# A nanobody against a prophage antirepressor

Our target is a prophage antirepressor from Bacillota, possibly just one domain of it.

Target sequence: MIKQIFNEKEIRFIEKDGEYWAVASDVAKALGYSHTPHMARLLDVSEKDVHNVDTLRGKQKAVIISEVGIYEAIWNSRREEAEEFKQWVKQVIKEYAKQRVLKVMKRSEC

Starting nanobody, numbered sequentially along the chain: EVQLVESGGGVVQPGGSLRLSCVASRIDVRFHNIAWYRQTPGNQRDWLATIFSNGLIVLADSVKGRFTVSRDNAKNTVYLQMNSLRPEDTALYYCRDSNRGYWGQGTLVTVSS

Co-folded model of the target and the binder:
Amino acid sequence: MIKQIFNEKEIRFIEKDGEYWAVASDVAKALGYSHTPHMARLLDVSEKDVHNVDTLRGKQKAVIISEVGIYEAIWNSRREEAEEFKQWVKQVIKEYAKQRVLKVMKRSEC
Amino acid sequence: EVQLVESGGGVVQPGGSLRLSCVASRIDVRFHNIAWYRQTPGNQRDWLATIFSNGLIVLADSVKGRFTVSRDNAKNTVYLQMNSLRPEDTALYYCRDSNRGYWGQGTLVTVSS
């Protein structure tokens, strides 16, 4: 699980099946949705899932949304930071995907 | 507590250039993402560019090829170089700490004949 900060909000990213997904409630807060179900209703069923997420109280089930789901939520957001947030999400995912590739390459060199 | 001070705005003719500065205090620009925005009256601020802490720069399509971003770590300063300026670039320009959500006060750029 990866935690990154945008606009004072912590966004949790989860690797699922080789892709990065984000905790829906974190994205909803960052984009100014009144509550997470409003944002989630806009997304296709393939862009949502339920996943165990580590919290201070242990593992709890949370709604996660795919990278495409994040961009759908951004498209419906009226926040002035929405385009900056989109570019930030792309960079976060790209950076962690690159780190995965480097880690795999280093293991094969040993 | 984060302070960002923009400067370098002014009046320039179309086709001209300006360099804006964003001097940061209470943060280190190497470890934050710093963004540039601009605002015209009656509108939200529009994102123009981000320099990420790792040094990667992303620009909005509307300014690619005309604007560039750079960072001087010793001066804790981020720059916006604006070239080939047009009347539609007239705006109040802000820098922003994307991590903390702080905005500068803005510097006015006027492009007029």

Every structure here is modelled, and every verdict on binding is a prediction drawn from those models, not a measurement.

## CDR2 and the helix around Gln91

We begin with Leu56Gln/Tyr102Arg, a predicted improvement on the starting nanobody. Leu56, in CDR2, rests against the target's Gln91, whereas glutamine hydrogen-bonds to both Gln91 and Lys94. The binder's Asn54 also gains a hydrogen bond to the target's Glu95. Position 102, in CDR3, makes no lasting contact either way, so the polar bonds are the likelier explanation, though neither mutation is tested alone. This becomes our working design.

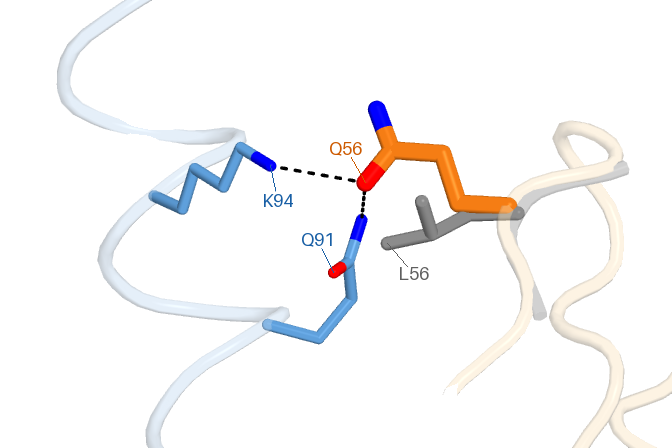
Leu56Gln beside the target's Gln91 and Lys94, with the old side chain gray, the new one orange and target residues blue. The close-ups each come from a single predicted structure, whose polar contacts are dashed; the text counts only contacts that most of the models share.

Gln56Met/Asn99Trp seems to hurt predicted binding badly. The model cannot place this mutant reliably, so we can only reason from the old contacts. Methionine gives up the amide that bonds to the target's Gln91 and Lys94, and tryptophan adds bulk where CDR3 pairs its backbone with the target's Glu8. We keep the working design.

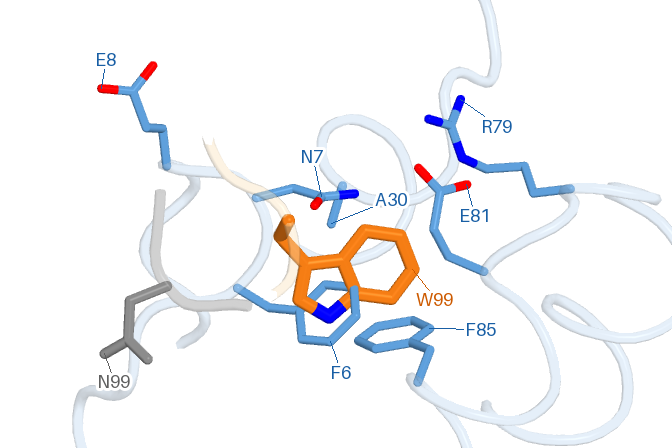
Asn99Trp laid onto the earlier pose, near target residues including Phe6, Asn7 and Glu8.

After Phe52Gln/Gly101Ser, we expect a large loss in affinity, and again the binder's placement is uncertain. Phe52, in CDR2, lies against the target's Trp88 and Gln91, and glutamine probably cannot stand in for its ring. Gly101, in CDR3, only grazes the target's Asn7, but serine could alter the loop's shape.

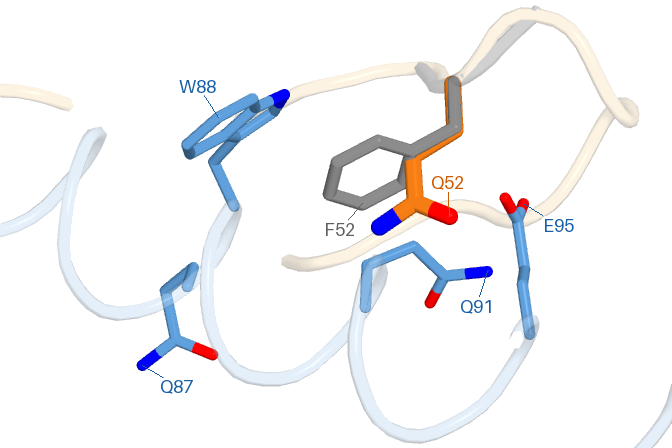
Phe52Gln laid onto the earlier pose, with the target's Gln87, Trp88, Gln91 and Glu95.

## CDR3 at Glu84, and CDR2 alongside

The binder bearing Ser98Lys/Arg100Lys is predicted to engage the target far less tightly than the working design. Ser98 pairs its backbone with the target's Asn7 and hydrogen-bonds to Glu84. Lysine forms a salt bridge with Glu84, but in a different pose and without the backbone pairing. Position 100 also loses its contact with the target's Glu8. A new charge pair apparently cannot make up for the original fit.

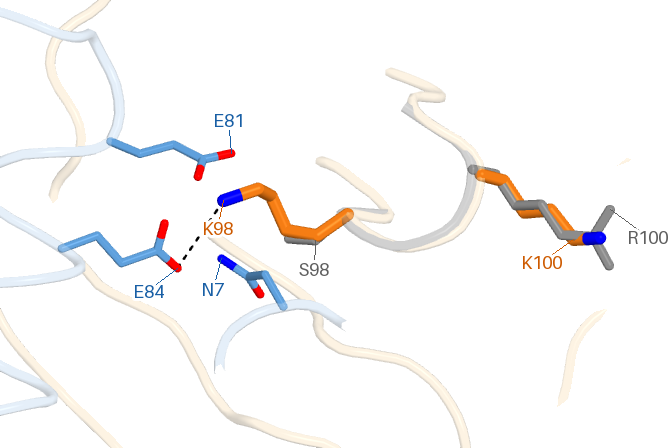
Ser98Lys/Arg100Lys with the target's Asn7, Glu81 and Glu84, the old binder laid onto the new pose.

Phe52Tyr/Arg96Leu is a steep predicted regression, with no dependable binding geometry. Arg96, in CDR3, hydrogen-bonds to the target's Asn7 and forms a salt bridge with Glu84, and leucine can do neither. Tyrosine keeps the ring at 52 but adds a hydroxyl that may not fit.

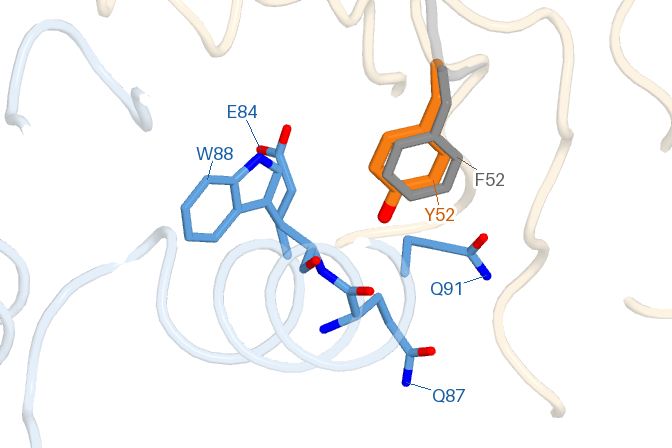
Phe52Tyr among the target's Glu84, Gln87, Trp88 and Gln91.

Phe52Ser/Arg96Asn also appears to damage modelled binding severely, and no clear pose emerges. Serine removes the ring beside the target's Trp88. Asparagine is polar, but too short and uncharged to copy arginine's bridge to the target's Glu84. Either loss could be responsible.

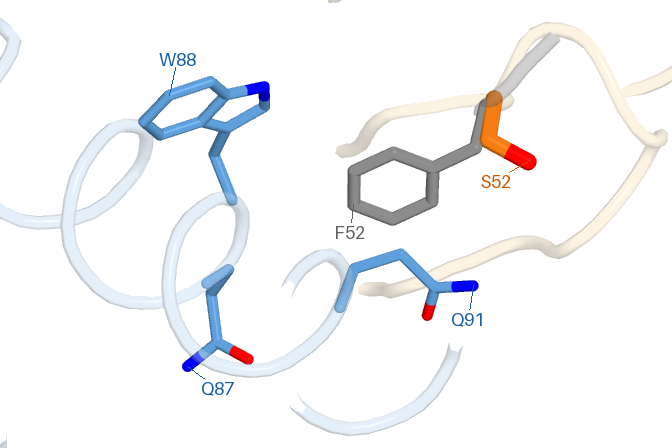
Phe52Ser laid onto the earlier pose, facing the target's Gln87, Trp88 and Gln91.

With Gln56Asn/Arg96Lys, the binder is expected to gain affinity. The shorter Asn56 keeps the hydrogen bond to the target's Gln91 and gives up Lys94. Lys96 preserves arginine's bonds to the target's Asn7 and Glu84, adds a salt bridge to Glu81, and nestles against both glutamates. The binder's Trp103 now touches Glu81, and its Asn99 gains a backbone bond to Asn7. A closer fit at this acidic patch plausibly helps, though the credit belongs to the pair. We carry both mutations forward as the working design.

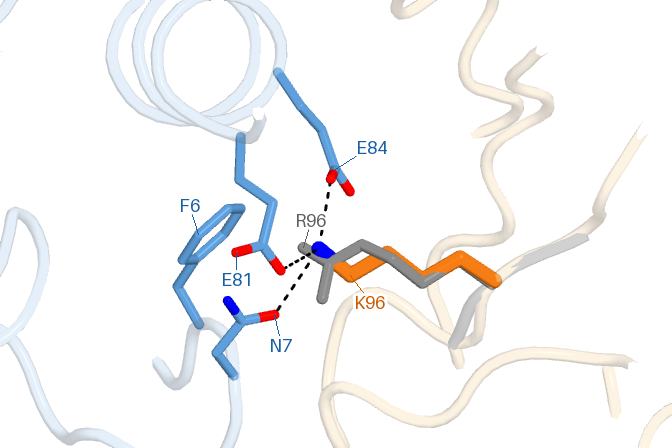
Arg96Lys among the target's Phe6, Asn7, Glu81 and Glu84.

The Val58Leu/Arg100Pro mutant is predicted to hold the target far less tightly, and its position is unresolved. Val58, in CDR2, sits against the target's Gln87, where leucine may be too large. Proline removes the arginine that lies along the target's Glu8, and it constrains the backbone next to CDR3's pairing with the target.

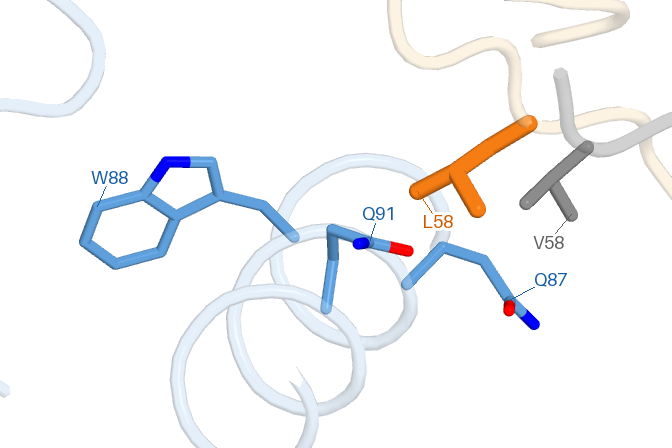
Val58Leu beside the target's Gln87, Trp88 and Gln91.

Phe52Met/Ser98Trp marks a major predicted step back, without a trustworthy pose. Methionine is hydrophobic but offers no flat face to the target's Trp88. Tryptophan replaces the small serine that bonds to the target's Asn7 and Glu84, and may simply crowd that spot.

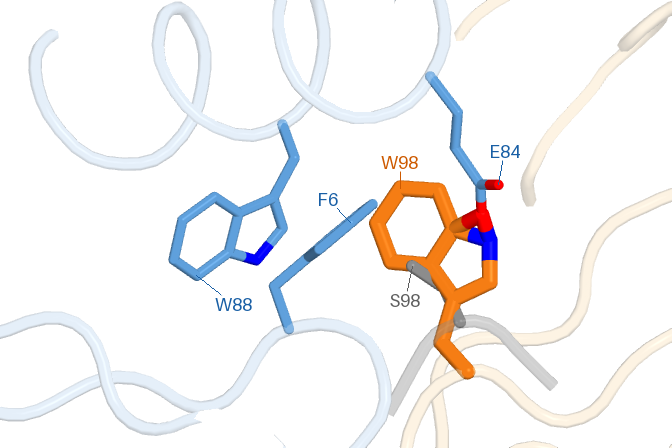
Ser98Trp near the target's Phe6, Glu84 and Trp88.

Asn56Gly/Lys96Leu seems very harmful to predicted binding, and the model settles on no firm arrangement. Glycine has no side chain to bond with the target's Gln91, and leucine has no charge for Glu81 and Glu84. Both mutants with Leu96 fare badly, which fits a need for positive charge, although each carries another mutation.

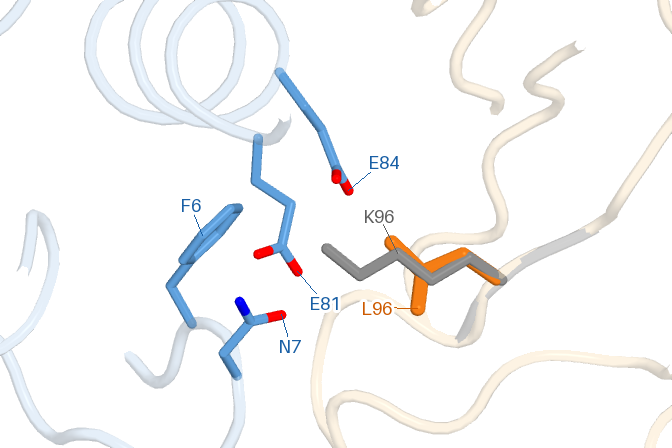
Lys96Leu laid onto the earlier pose, with the target's Phe6, Asn7, Glu81 and Glu84.

After Phe52Val/Lys96Arg, computed affinity falls sharply. Arginine retains the hydrogen bond to the target's Asn7 and the salt bridges to Glu81 and Glu84, but valine makes no lasting contact with Trp88 or Gln91. The binder's Ala35, Asn54 and Arg100 also lose their contacts with the target's Glu84, Glu95 and Glu8, respectively. Since arginine served at 96 in earlier working designs, the missing ring is the stronger suspect.

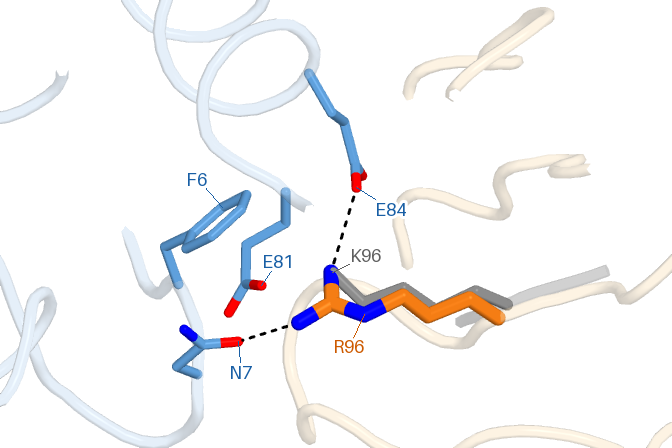
Lys96Arg beside the target's Phe6, Asn7, Glu81 and Glu84.

The binder with Phe52Tyr/Asn99Asp is expected to grip far more weakly, and cannot be positioned with confidence. Asn99 pairs with the target's Asn7 and Glu8 through its backbone, which aspartate could do in principle. However, a negative charge near Glu8 may be repelled, and the hydroxyl at 52 remains a possible culprit.

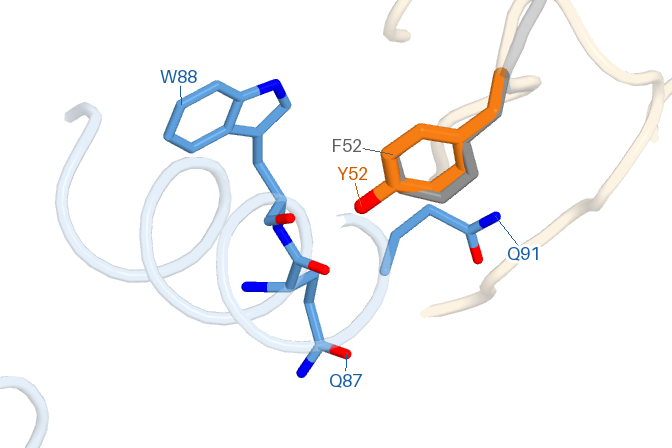
Phe52Tyr laid onto the earlier pose, beside the target's Gln87, Trp88 and Gln91.

Thr50His/Ser98Trp is predicted to fall far below the working design, with its pose left uncertain. Thr50, in CDR2, just brushes the target's Glu84, while Ser98 hydrogen-bonds to it. Both replacements bring rings toward that glutamate, so crowding is a reasonable guess.

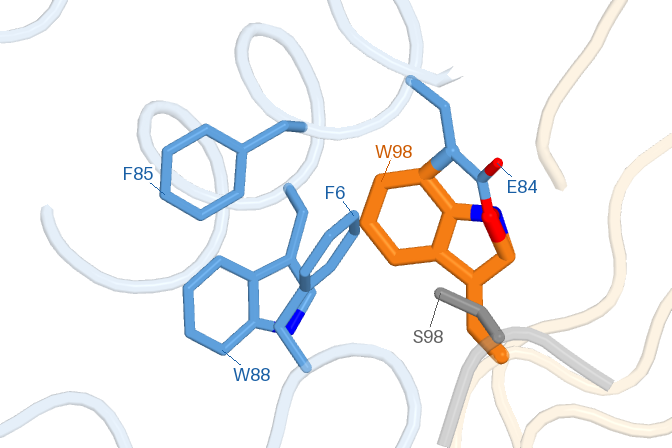
Ser98Trp among the target's Phe6, Glu84, Phe85 and Trp88.

## The Asn7–Glu8 loop and the neighboring helix

Asn99Ser/Gly101Leu seems to hurt predicted binding. Leucine makes fuller contact with the target's Asn7 than glycine does, but Ser99 keeps only the backbone bond to Glu8, losing the one to Asn7. The binder's Lys96 no longer lies snugly against the target's Glu84, nor its Arg100 against Glu8. The added contact may come at the cost of how CDR3 sits.

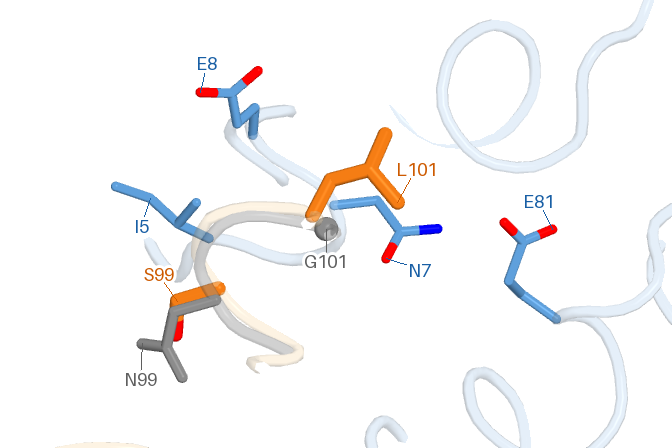
Asn99Ser/Gly101Leu with the target's Ile5, Asn7, Glu8 and Glu81.

After Ala35Ile/Ser98Tyr, we predict a heavy loss of affinity, and the model offers no reliable complex. Ala35, in CDR1, touches the target's Glu84, the same residue that Ser98 bonds to. Enlarging both side chains probably leaves that glutamate too little room.

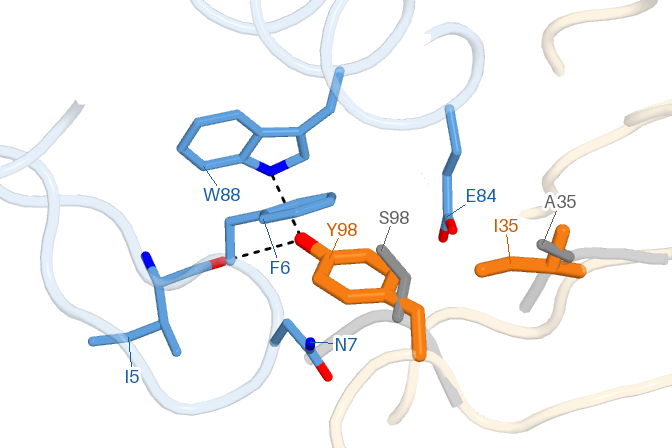
Ala35Ile/Ser98Tyr near the target's Ile5, Phe6, Asn7, Glu84 and Trp88.

The binder bearing Asn54Tyr/Gly101Thr is modelled as engaging less tightly than the working design. Tyrosine leans on the target's Glu95 where asparagine hydrogen-bonds to it. Threonine touches the target's Asn7 and Glu8 and hydrogen-bonds to Glu8, and the binder's Tyr37, Ser98 and Asn99 pick up contacts too. Yet Lys96 loses its salt bridge to the target's Glu81 and its close fit against Glu84, and Asn99 loses its backbone bond to Asn7. Those losses appear to outweigh the gains.

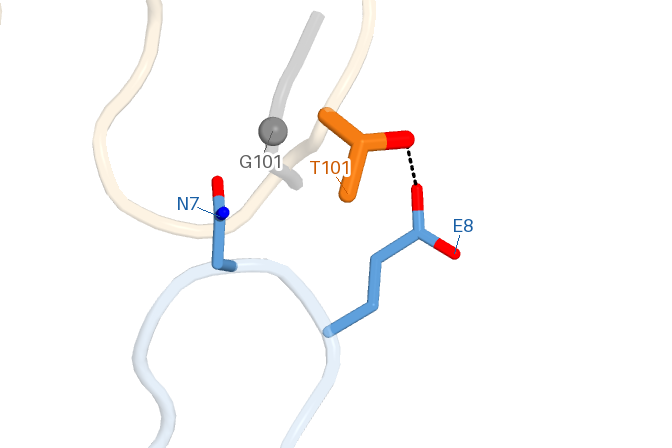
Gly101Thr beside the target's Asn7 and Glu8.

## The helix face from Glu84 to Gln91

Phe52Tyr/Ser98Lys is a large predicted regression. Tyrosine still touches the target's Trp88, but leaves Gln91 and hydrogen-bonds to Glu84. Lys98 forms salt bridges with the target's Glu81 and Glu84, but lacks serine's backbone bond to Asn7. The pose shifts, taking the binder's Ala35 and Tyr37 off Glu84 and bringing its Asp61 close to the like-charged Glu83 of the target. Despite new hydrogen bonds, including one from the binder's Thr50 to Glu84, this seems a poorer fit.

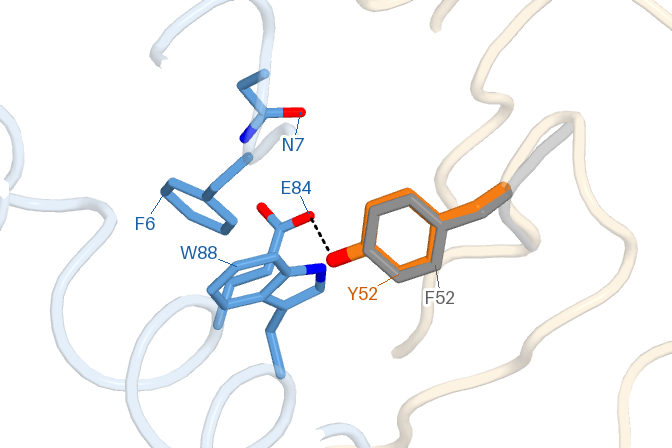
Phe52Tyr with the target's Phe6, Asn7, Glu84 and Trp88, the old binder laid onto the new pose.

Phe52Leu/Val58Tyr appears to weaken predicted binding greatly. Leucine keeps contact with the target's Gln91 but loses Trp88. Tyr58 trades valine's contact with the target's Gln87 for one with Gln91, including a hydrogen bond. Meanwhile, the binder's Ala35 and Lys96 lose their close fit against the target's Glu84, and its Asn54 lets go of Glu95. Extra contact at Gln91 apparently cannot repay all that.

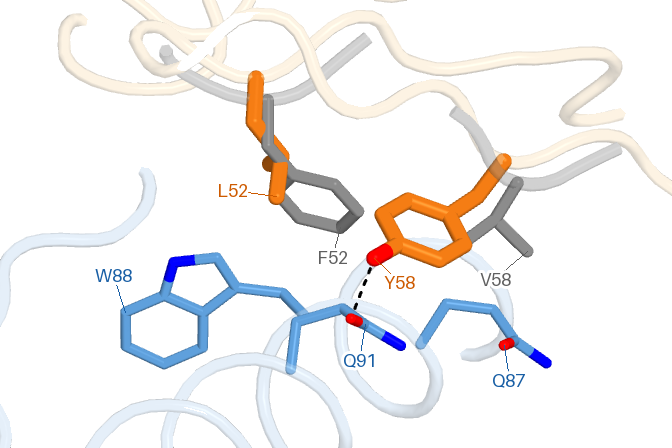
Phe52Leu/Val58Tyr facing the target's Gln87, Trp88 and Gln91.

## What this target wants from a binder

Our best design overall is the Gln56Asn/Arg96Lys mutant, which differs from the start by Leu56Asn/Arg96Lys/Tyr102Arg. It is predicted to bind better than the starting nanobody, and its interface is modelled with confidence.

Final sequence: EVQLVESGGGVVQPGGSLRLSCVASRIDVRFHNIAWYRQTPGNQRDWLATIFSNGNIVLADSVKGRFTVSRDNAKNTVYLQMNSLRPEDTALYYCKDSNRGRWGQGTLVTVSS

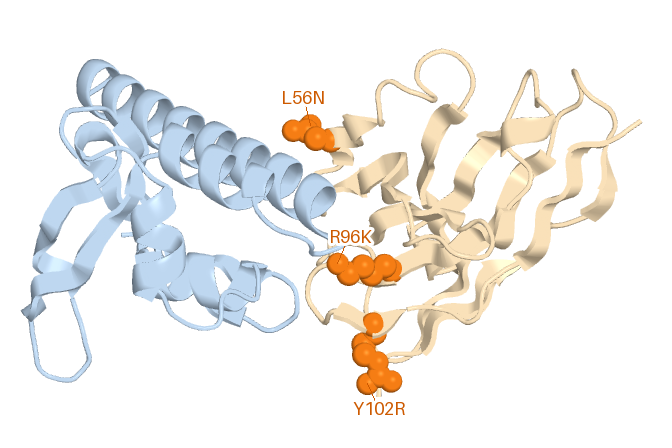
The whole final complex, with the target pale blue, the binder pale orange and side chains that differ from the start as orange spheres.

Because the mutations always come in pairs, the lessons about single positions are inferences. At the target's Glu81 and Glu84, the predictions favor a long, positive side chain at binder position 96, lysine in the best design, with small neighbors at 35, 50 and 98. They also favor keeping the backbone of Ser98 and Asn99 paired with the target's Asn7–Glu8 loop, alongside Arg100 and Gly101.

Along the helix, they favor Phe52 against the target's Trp88 and Gln91, since every mutant replacing it fares far worse, even with tyrosine. Around it, they favor a compact Val58 at the target's Gln87, and amides at binder positions 56 and 54 for Gln91 and Glu95.

The framework contributes too, though it is never mutated: the binder's Tyr37 bonds to the target's Glu84, its Gln44 to the Arg78 backbone and its Arg45 to Glu80, while its Trp47 covers Glu83, Glu84 and Gln87.

The predictions argue against removing the charge at 96, crowding the target's Glu84, or putting an acid or a proline beside its Glu8. Above all, they discourage adding contacts at the expense of the ones that already seat the binder.